Reading a nanobody interface on an SDR family oxidoreductase

A lone lysine stands beside a stretch of valines, leucines and isoleucines on the target, an SDR family oxidoreductase from Gammaproteobacteria. The binder is a nanobody, and residues are numbered sequentially along each chain. All structures and outcomes here come from computer prediction, and none is measured.

Target: SAAYFKRQQQPFSLVNISSIYGVVAPKFEIYNNTPMTMPVEYAAIKSAIQHLNKYVVSYVNDSRFRINCVSPGGIFDHQPDAFLQAYKEKTHGAGMLDVEEVVGSVLFLLSEQSRYVTGQNIIVDDGFSI

Starting nanobody: QVQLQESGGGLVQAGGSLRLSCAASGSSISNYVMGWYRQAPGKLRELVAAILSKGRTYYADSVKGRFTISRDNAKNTVYLQMNSLKAEDTAVYYCNALYLTSDYLKQYWGQGTQVTVSS

In silico complex, binder last:
């Protein structure tokens, strides 16, 4: 992406998908009595993406090049009811997201309305991480 | 892999209308967020309109009320109806297909079609 930007000399905005588990430790109790797990390598990779974006923005050092993350909370994919209820109890709203509820943040970061936003992470999790 | 081809651009007088089309191939667009972006000379590429897979739409303030995005999944095609055109709408218009999952985002771009609005 950095090489592409430098070669093209044109405005560029890139958005990566991270996760709230790259920001905060898991609330392991929501996995109790379910077959679901949260692998440690997932958290490590998602945290690394966030930091790598900051590194690249600093390296390119050009306001026309922007790279940001969106970190969604739980996205509904037919999880067990027990998990869905436990997750919802940790949110400050409706619980798990429909994937389309993340699109607004992505479109904002791709648009000129966010021209001063770079190297940042937008958390979309209905308050789960706070 | 989706490939996008725009058509319908051209020269039009201020106050006129144009309809842009974006034909997709290689994959169905039914699960994509489809959008139109534009770039005028010396300006940043900007989002003009987007339509989500379930039909929800978004518009830039500068075009709201004048432009309408629509999709026809059976024809694998997205449209931008542009009414009440102004000189500031002059730009290259690009079709965009965006695929979002919990793990990644991918974008595909068309080659662009020129729209020129004369006064």
């Amino acid at each position: 992406s950095a090489a592409y930007f430098k070669r093209q000399q044109q405005p560029f905005s890139l958005v990566n998908i991270s996760s709230i588990y790259g920001v905060v430790a898991p609330k392991f109790e929501i996995y109790n009595n379910t077959p679901m797990t949260m692998p440690v390598e997932y958290a490590a990779i998602k945290s690394a993406i966030q930091h790598l974006n900051k590194y690249v923005v600093s390296y390119v050092n050009d306001s026309r090049f922007r790279i940001n993350c969106v970190s969604p909370g739980g996205i509904f994919d037919h999880q067990p009811d027990a998990f869905l209820q436990a997750y919802k109890e940790k949110t400050h709203g409706a619980g798990m997201l429909d994937v389309e509820e993340v699109v607004g943040s992505v479109l904002f970061l791709l648009s000129e309305q966010s021209r001063y936003v770079t190297g940042q992470n937008i958390i979309v999790d209905d308050g789960f991480s706070i | 892999q989706v490939q996008l081809q725009e058509s319908g651009g051209g020269l039009v007088q201020a106050g006129g209308s144009l309809r842009l089309s974006c034909a997709a191939s290689g994959s169905s667009i039914s699960n994509y967020v489809m959008g139109w972006y534009r770039q005028a000379p010396g300006k940043l590429r900007e989002l003009v309109a987007a339509i989500l897979s379930k039909g929800r739409t978004y518009y830039a303030d500068s075009v709201k009320g004048r432009f309408t995005i629509s999709r026809d999944n059976a024809k694998n095609t997205v449209y931008l109806q542009m009414n009440s055109l102004k000189a500031e709408d002059t730009a290259v218009y690009y079709c965009n297909a965006l695929y979002l999952t919990s793990d990644y985002l991918k974008q595909y771009w068309g080659q662009g079609t020129q729209v020129t609005v004369s006064s």

Each variant is built on the best design so far, the incumbent, and compared with it. Substitutions are always in the binder.

Q: Binder Y58 in CDR2 rests on target L107, and the backbone of D103 in CDR3 hydrogen-bonds to target K46. What does Y58->S + D103->F do?

A: The variant ranks worse. F103 keeps the backbone bond and meets target Y42, but S58 makes no lasting contact. Uncovering the leucine or removing an acid near the lysine could each be responsible.

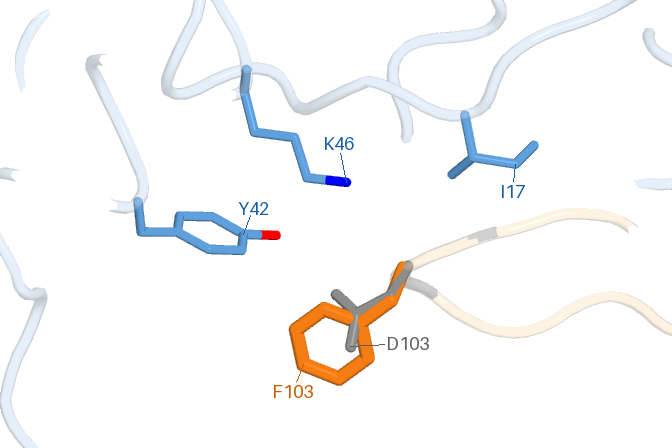
D103->F with target I17, Y42 and K46, showing the old side chain in gray, the new in orange and target residues in blue. Here and below, any dashes link polar atoms that lie close in one sampled model; some don't hold up in repeat predictions, and the text doesn't count them.

Q: In CDR2, L52 lies against target E100 and V103, S53 hydrogen-bonds to target E100, and K54 pairs with target D98. In CDR3, S102 touches target I75. How does L52->Y + S53->H + K54->N + S102->W fare?

A: Predicted affinity falls sharply, and the binder cannot be placed reliably. Lost polar contacts and added bulk are both plausible causes.

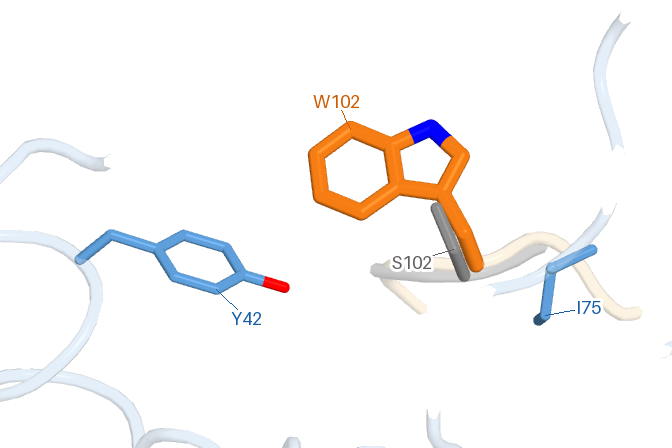
S102->W with target Y42 and I75.

Q: Binder L105 in CDR3 covers target V15, I17 and V106. What happens with L52->Y + L105->T, which also replaces the leucine beside target E100 and V103?

A: The pair is predicted to be harmless, with no real gain, so the incumbent stays. Y52 keeps the leucine's partners, while T105 touches target I17 and hydrogen-bonds to the backbone of target V15. Binder D103 trades its backbone bond to target K46 for a salt bridge, and Y58 leaves target L107. Gains and losses may cancel.

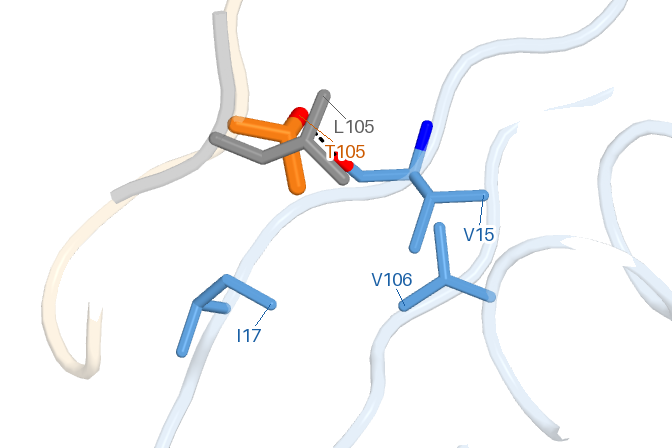
L105->T with target V15, I17 and V106.

Q: What about D103->L + L105->V, at the binder residues facing target K46 and the hydrophobic patch around target I17?

A: This variant is inferior by the score. V105 retains the leucine's partners, but L103 only grazes target I17 and K46, and framework L47 loses target L107. Leucine offers the lysine no charge partner, which may be the larger cost.

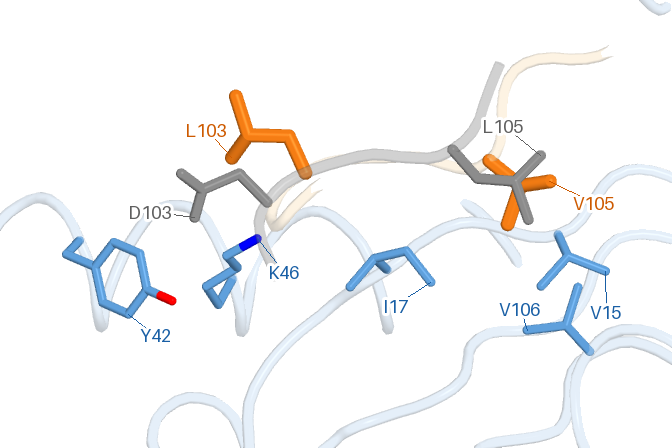
L105->V and D103->L with target V15, I17, Y42, K46 and V106.

Q: In CDR3, L100 nestles among target I17, V99, V102 and V103, while L98 skims target V106 and L110. Binder S53 and K54 hold target E100 and D98. What follows from S53->G + K54->I + L98->Q + L100->F?

A: It ranks far worse, with no dependable binding geometry. CDR2 gives up polar side chains beside the target's acids, and phenylalanine may crowd the space that L100 fills. The effects cannot be separated.

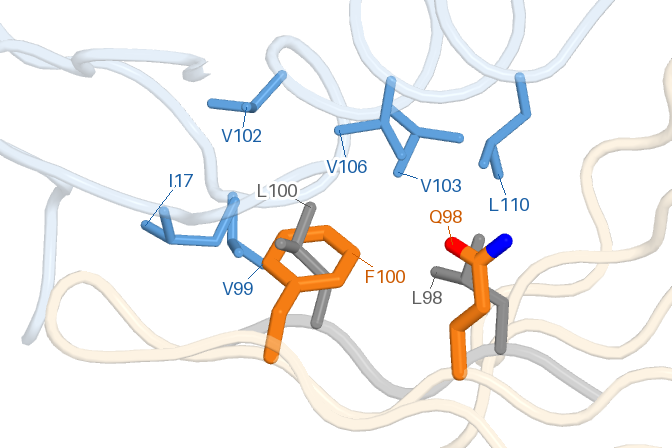
L100->F and L98->Q with target I17, V99, V102, V103, V106 and L110.

Q: Binder A50 in CDR2 just reaches target L107, and L100 sits in the target's valine cluster. How does A50->I + L100->R compare?

A: Predicted affinity is much lower, and the model settles on no clear arrangement. Burying arginine's charge among hydrocarbon side chains is the likely problem, though I50 may contribute.

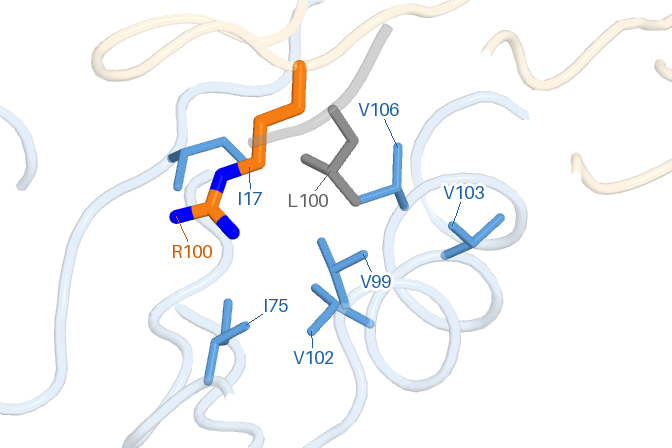
L100->R, laid onto the earlier design's pose, with target I17, I75, V99, V102, V103 and V106.

Q: Binder A50 and CDR3's T101 make only glancing contact with target L107 and I17, respectively. What is the effect of A50->F + T101->M?

A: The change is predicted to be harmful. F50 packs against target V103 and L107, but binder Y58 loses its hold on that leucine, and M101 merely brushes target I17 and V99. The new ring may simply displace an existing contact.

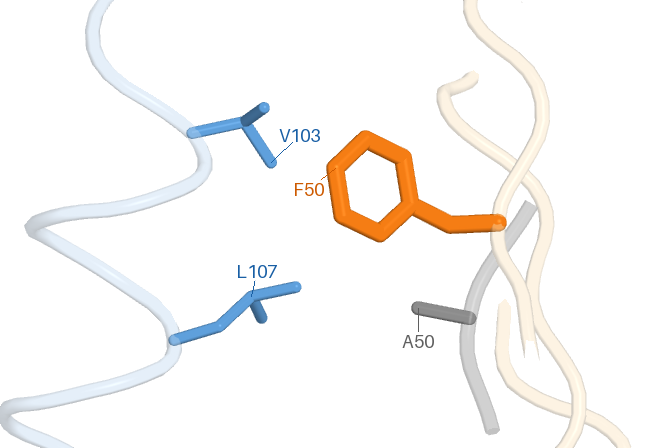
A50->F with target V103 and L107.

Q: Binder S102 adjoins target I75, and L105 lies over target V15, I17 and V106. Where does S102->W + L105->Y rank?

A: It ranks far worse, and the predicted complex is uncertain. These large rings may not fit where CDR3 meets the target.

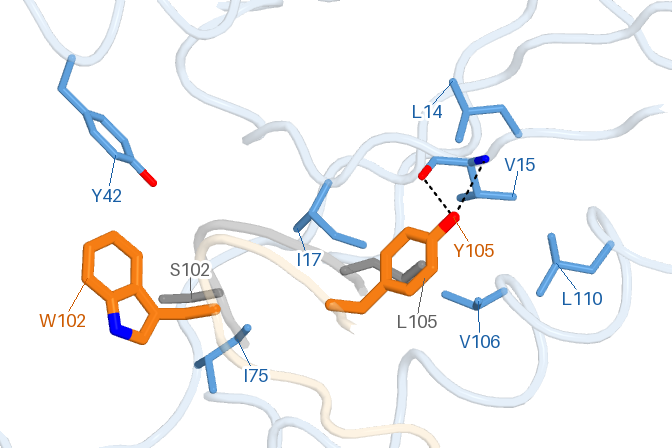
S102->W and L105->Y with target L14, V15, I17, Y42, I75, V106 and L110.

Q: Binder Y58 contacts target L107, and S102 contacts target I75. What does Y58->F + S102->Q bring?

A: Predicted affinity rises, and this variant becomes the incumbent. F58 keeps target L107 and adds S111. Q102 still touches target I75 and now hydrogen-bonds to the backbone of target G73 and I75. Glutamine's length and amide seem suited to that loop, although the gain belongs to the pair.

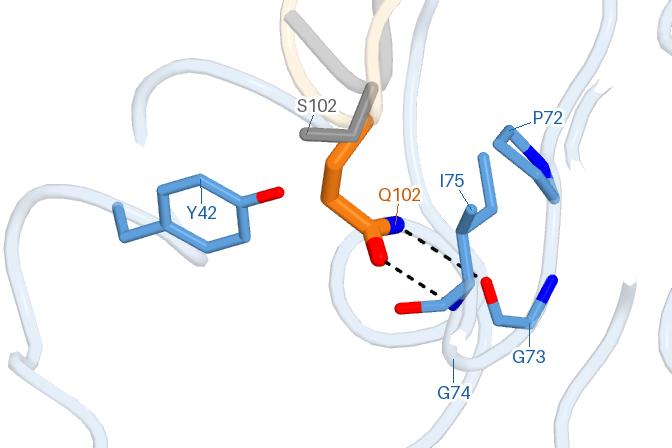
S102->Q with target Y42, P72, G73, G74 and I75.

Q: Binder L98 lightly touches target V106 and L110, while Q102 bonds to the target's G73 to I75 loop. How does L98->I + Q102->L perform?

A: It is greatly inferior by the score. I98 remains marginal, and L102 touches target I75 but cannot form the amide's bonds, a likely cause. Binder L100 also loses target V103, and D103 drops a hydrogen bond to target Y42 while gaining a salt bridge to K46.

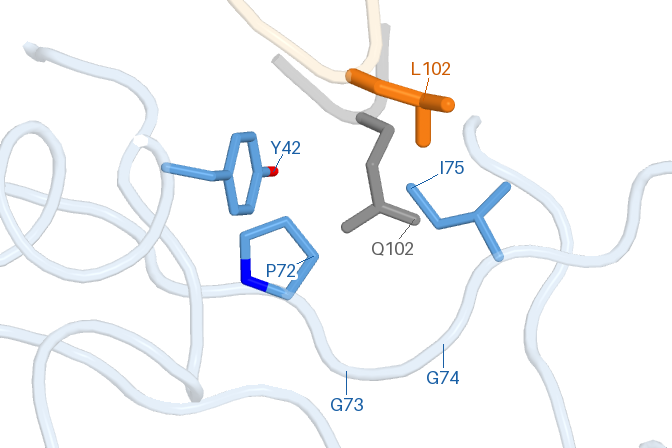
Q102->L with target Y42, P72, G73, G74 and I75.

Q: In CDR1, V33 leans on target V103. What comes of V33->I + Q102->Y, which also replaces the glutamine bonded to the target's loop?

A: The variant ranks worse. I33 keeps target V103 and Y102 keeps target I75, but the loop hydrogen bonds disappear. Binder S53, D103 and L105 also shed contacts, while L44 and L98 gain some. Packing alone appears a poor replacement for the amide.

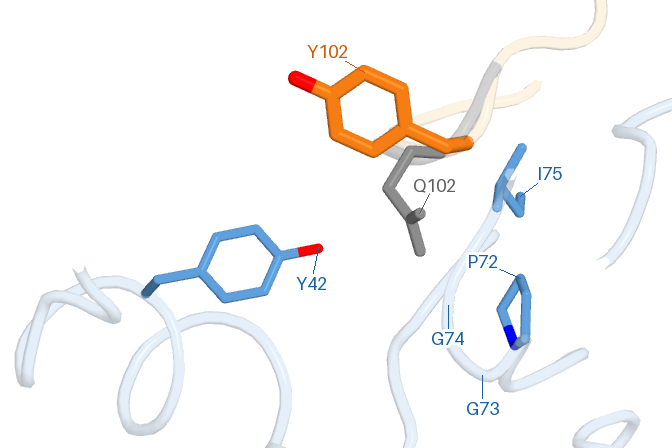
Q102->Y with target Y42, P72, G73, G74 and I75.

Q: Binder S53 and K54 engage target E100 and D98, D103 bonds to target Y42 and K46, and L105 covers target I17 and V106. What is expected of S53->D + K54->R + D103->H + L105->W?

A: Predicted affinity drops steeply, and no trustworthy pose emerges. D53 would put an acid beside target E100, H103 removes one near target K46, and W105 adds considerable bulk. Any of these could matter.

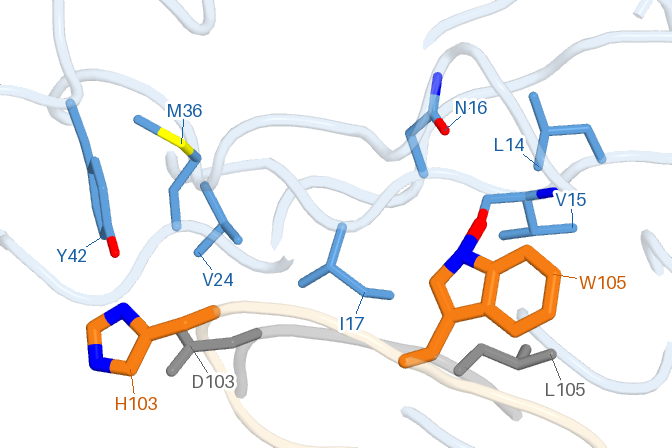
L105->W and D103->H with target L14, V15, N16, I17, V24, M36 and Y42.

Q: Binder Y104 in CDR3 grazes target I17, L100 and L105 cover the hydrophobic patch, and S53 bonds to target E100. How does S53->L + L100->N + Y104->F + L105->F turn out?

A: The set is predicted to be very harmful, leaving the binder's placement unresolved. It probably mismatches both surfaces, with a polar amide among the target's valines and a leucine beside its glutamate.

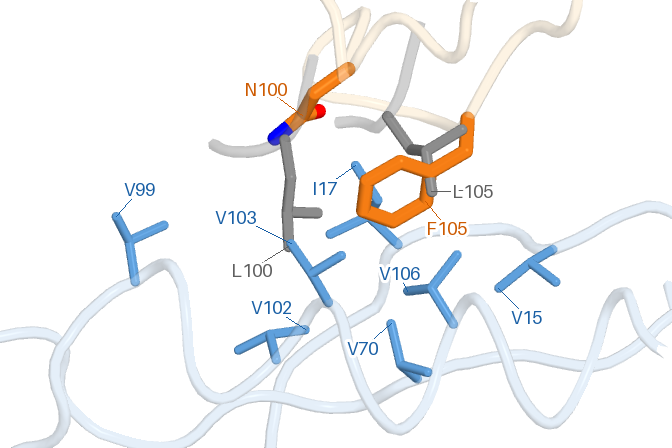
L105->F and L100->N with target V15, I17, V70, V99, V102, V103 and V106.

Q: Binder S53 bonds to target E100 through side chain and backbone, and Y104 has little contact with target I17. What does S53->N + Y104->I do?

A: It is superior by the score and takes over as the incumbent. N53 keeps only the backbone bond, and I104 is still peripheral, so their own contacts do not explain the gain. Binder D103 now packs against target Y42 and swaps its backbone bond to K46 for a salt bridge, while L105 regains target V15. CDR3 may be better seated.

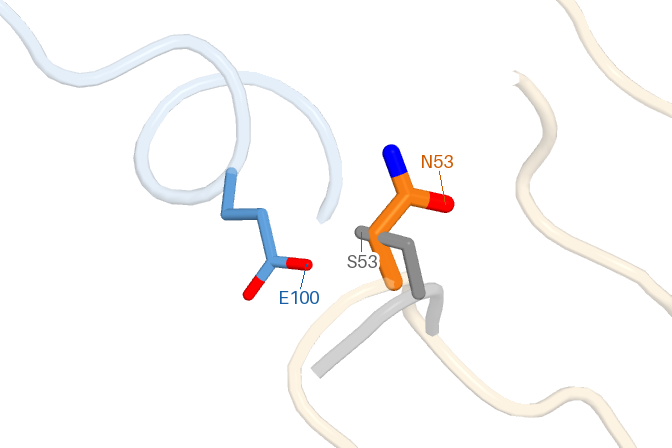
S53->N with target E100.

Q: Binder V33 touches target V103, whereas S30 and N31 in CDR1 and G55 in CDR2 have no stable partner. What results from S30->T + N31->T + V33->T + G55->R?

A: Predicted affinity is higher, and all four substitutions carry forward. T33 keeps target V103, and the others still make no persistent contact. The contacts leave this unexplained, though R55 might help by adding positive charge near the target's acids.

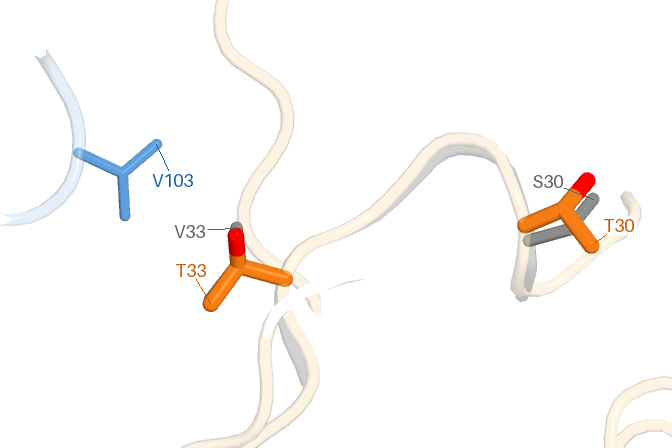
V33->T and S30->T with target V103.

Q: Binder K54 forms a salt bridge with target D98 and a backbone bond to target E100, while Q107 in CDR3 skims target L110. How does K54->N + Q107->V fare?

A: It ranks far worse. N54 hardly reaches target E100, and binder N53 loses its backbone bond there. V107 and framework Y37 pack against target L110, and framework L44 gains contacts, but these apparently cannot make up for the loosened CDR2.

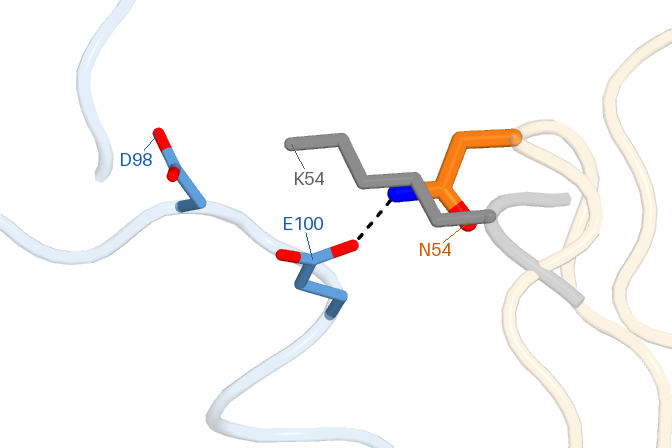
K54->N with target D98 and E100.

Q: Binder R56 in CDR2 pairs with target E101, and Q102 bonds to the backbone of target G73 and I75. What happens with R56->F + Q102->R?

A: Predicted affinity falls a long way. F56 has no steady partner, and R102 only brushes its surroundings, including target K46, a like charge. Binder N53 and K54 also lose their bonds to target E100 and D98. Weakening both loops' polar contacts together probably explains the drop.

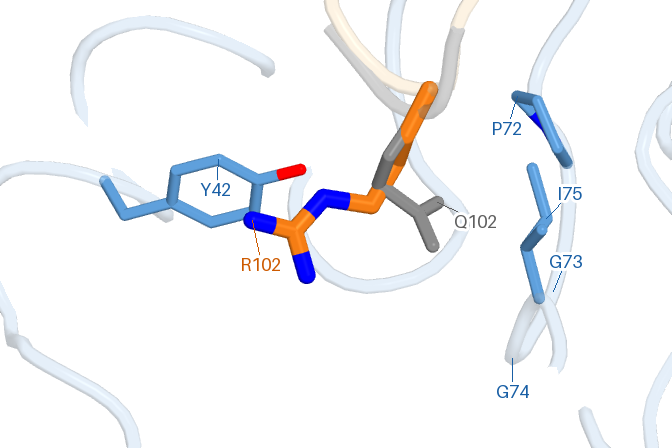
Q102->R with target Y42, P72, G73, G74 and I75.

The best design overall carries S30->T + N31->T + V33->T + S53->N + G55->R + Y58->F + S102->Q + Y104->I. It ranks far better than the start, and its predicted interface is confident.

Final nanobody: QVQLQESGGGLVQAGGSLRLSCAASGSSITTYTMGWYRQAPGKLRELVAAILNKRRTFYADSVKGRFTISRDNAKNTVYLQMNSLKAEDTAVYYCNALYLTQDILKQYWGQGTQVTVSS

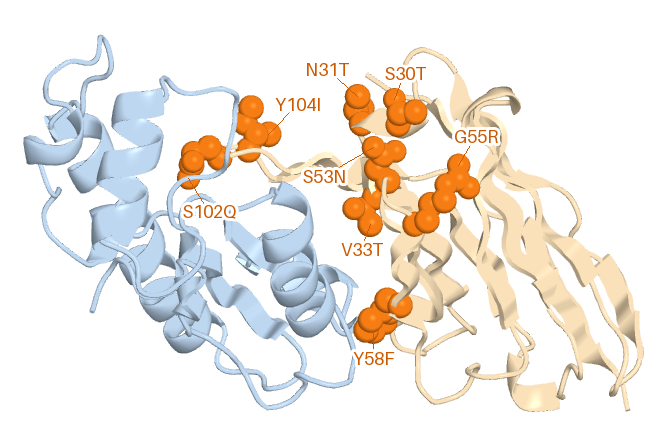
The final complex, with the target pale blue, the binder pale orange and side chains that differ from the start as orange spheres.

The predictions favor a hydrophobic center with polar contacts on either side, though every substitution is tested in company. Binder L100 and L105 cover target V15, I17, V99, V102, V103 and V106, with threonine tolerated at 105 in one pairing. Binder T33, A50, L52 and F58 extend the packing over target V103, L107 and S111. On one side, basic K54 and R56 meet target D98 and E101, and the backbone at binder 53 and 54 bonds to target E100. On the other, the amide of binder Q102 reaches the backbone of target G73 and I75, and acidic D103 meets target Y42 and K46. The predictions argue against aromatic rings at binder 100, 102 or 105, polar or charged groups at 100, and giving up the amide at 102 or the charges at 54, 56 and 103.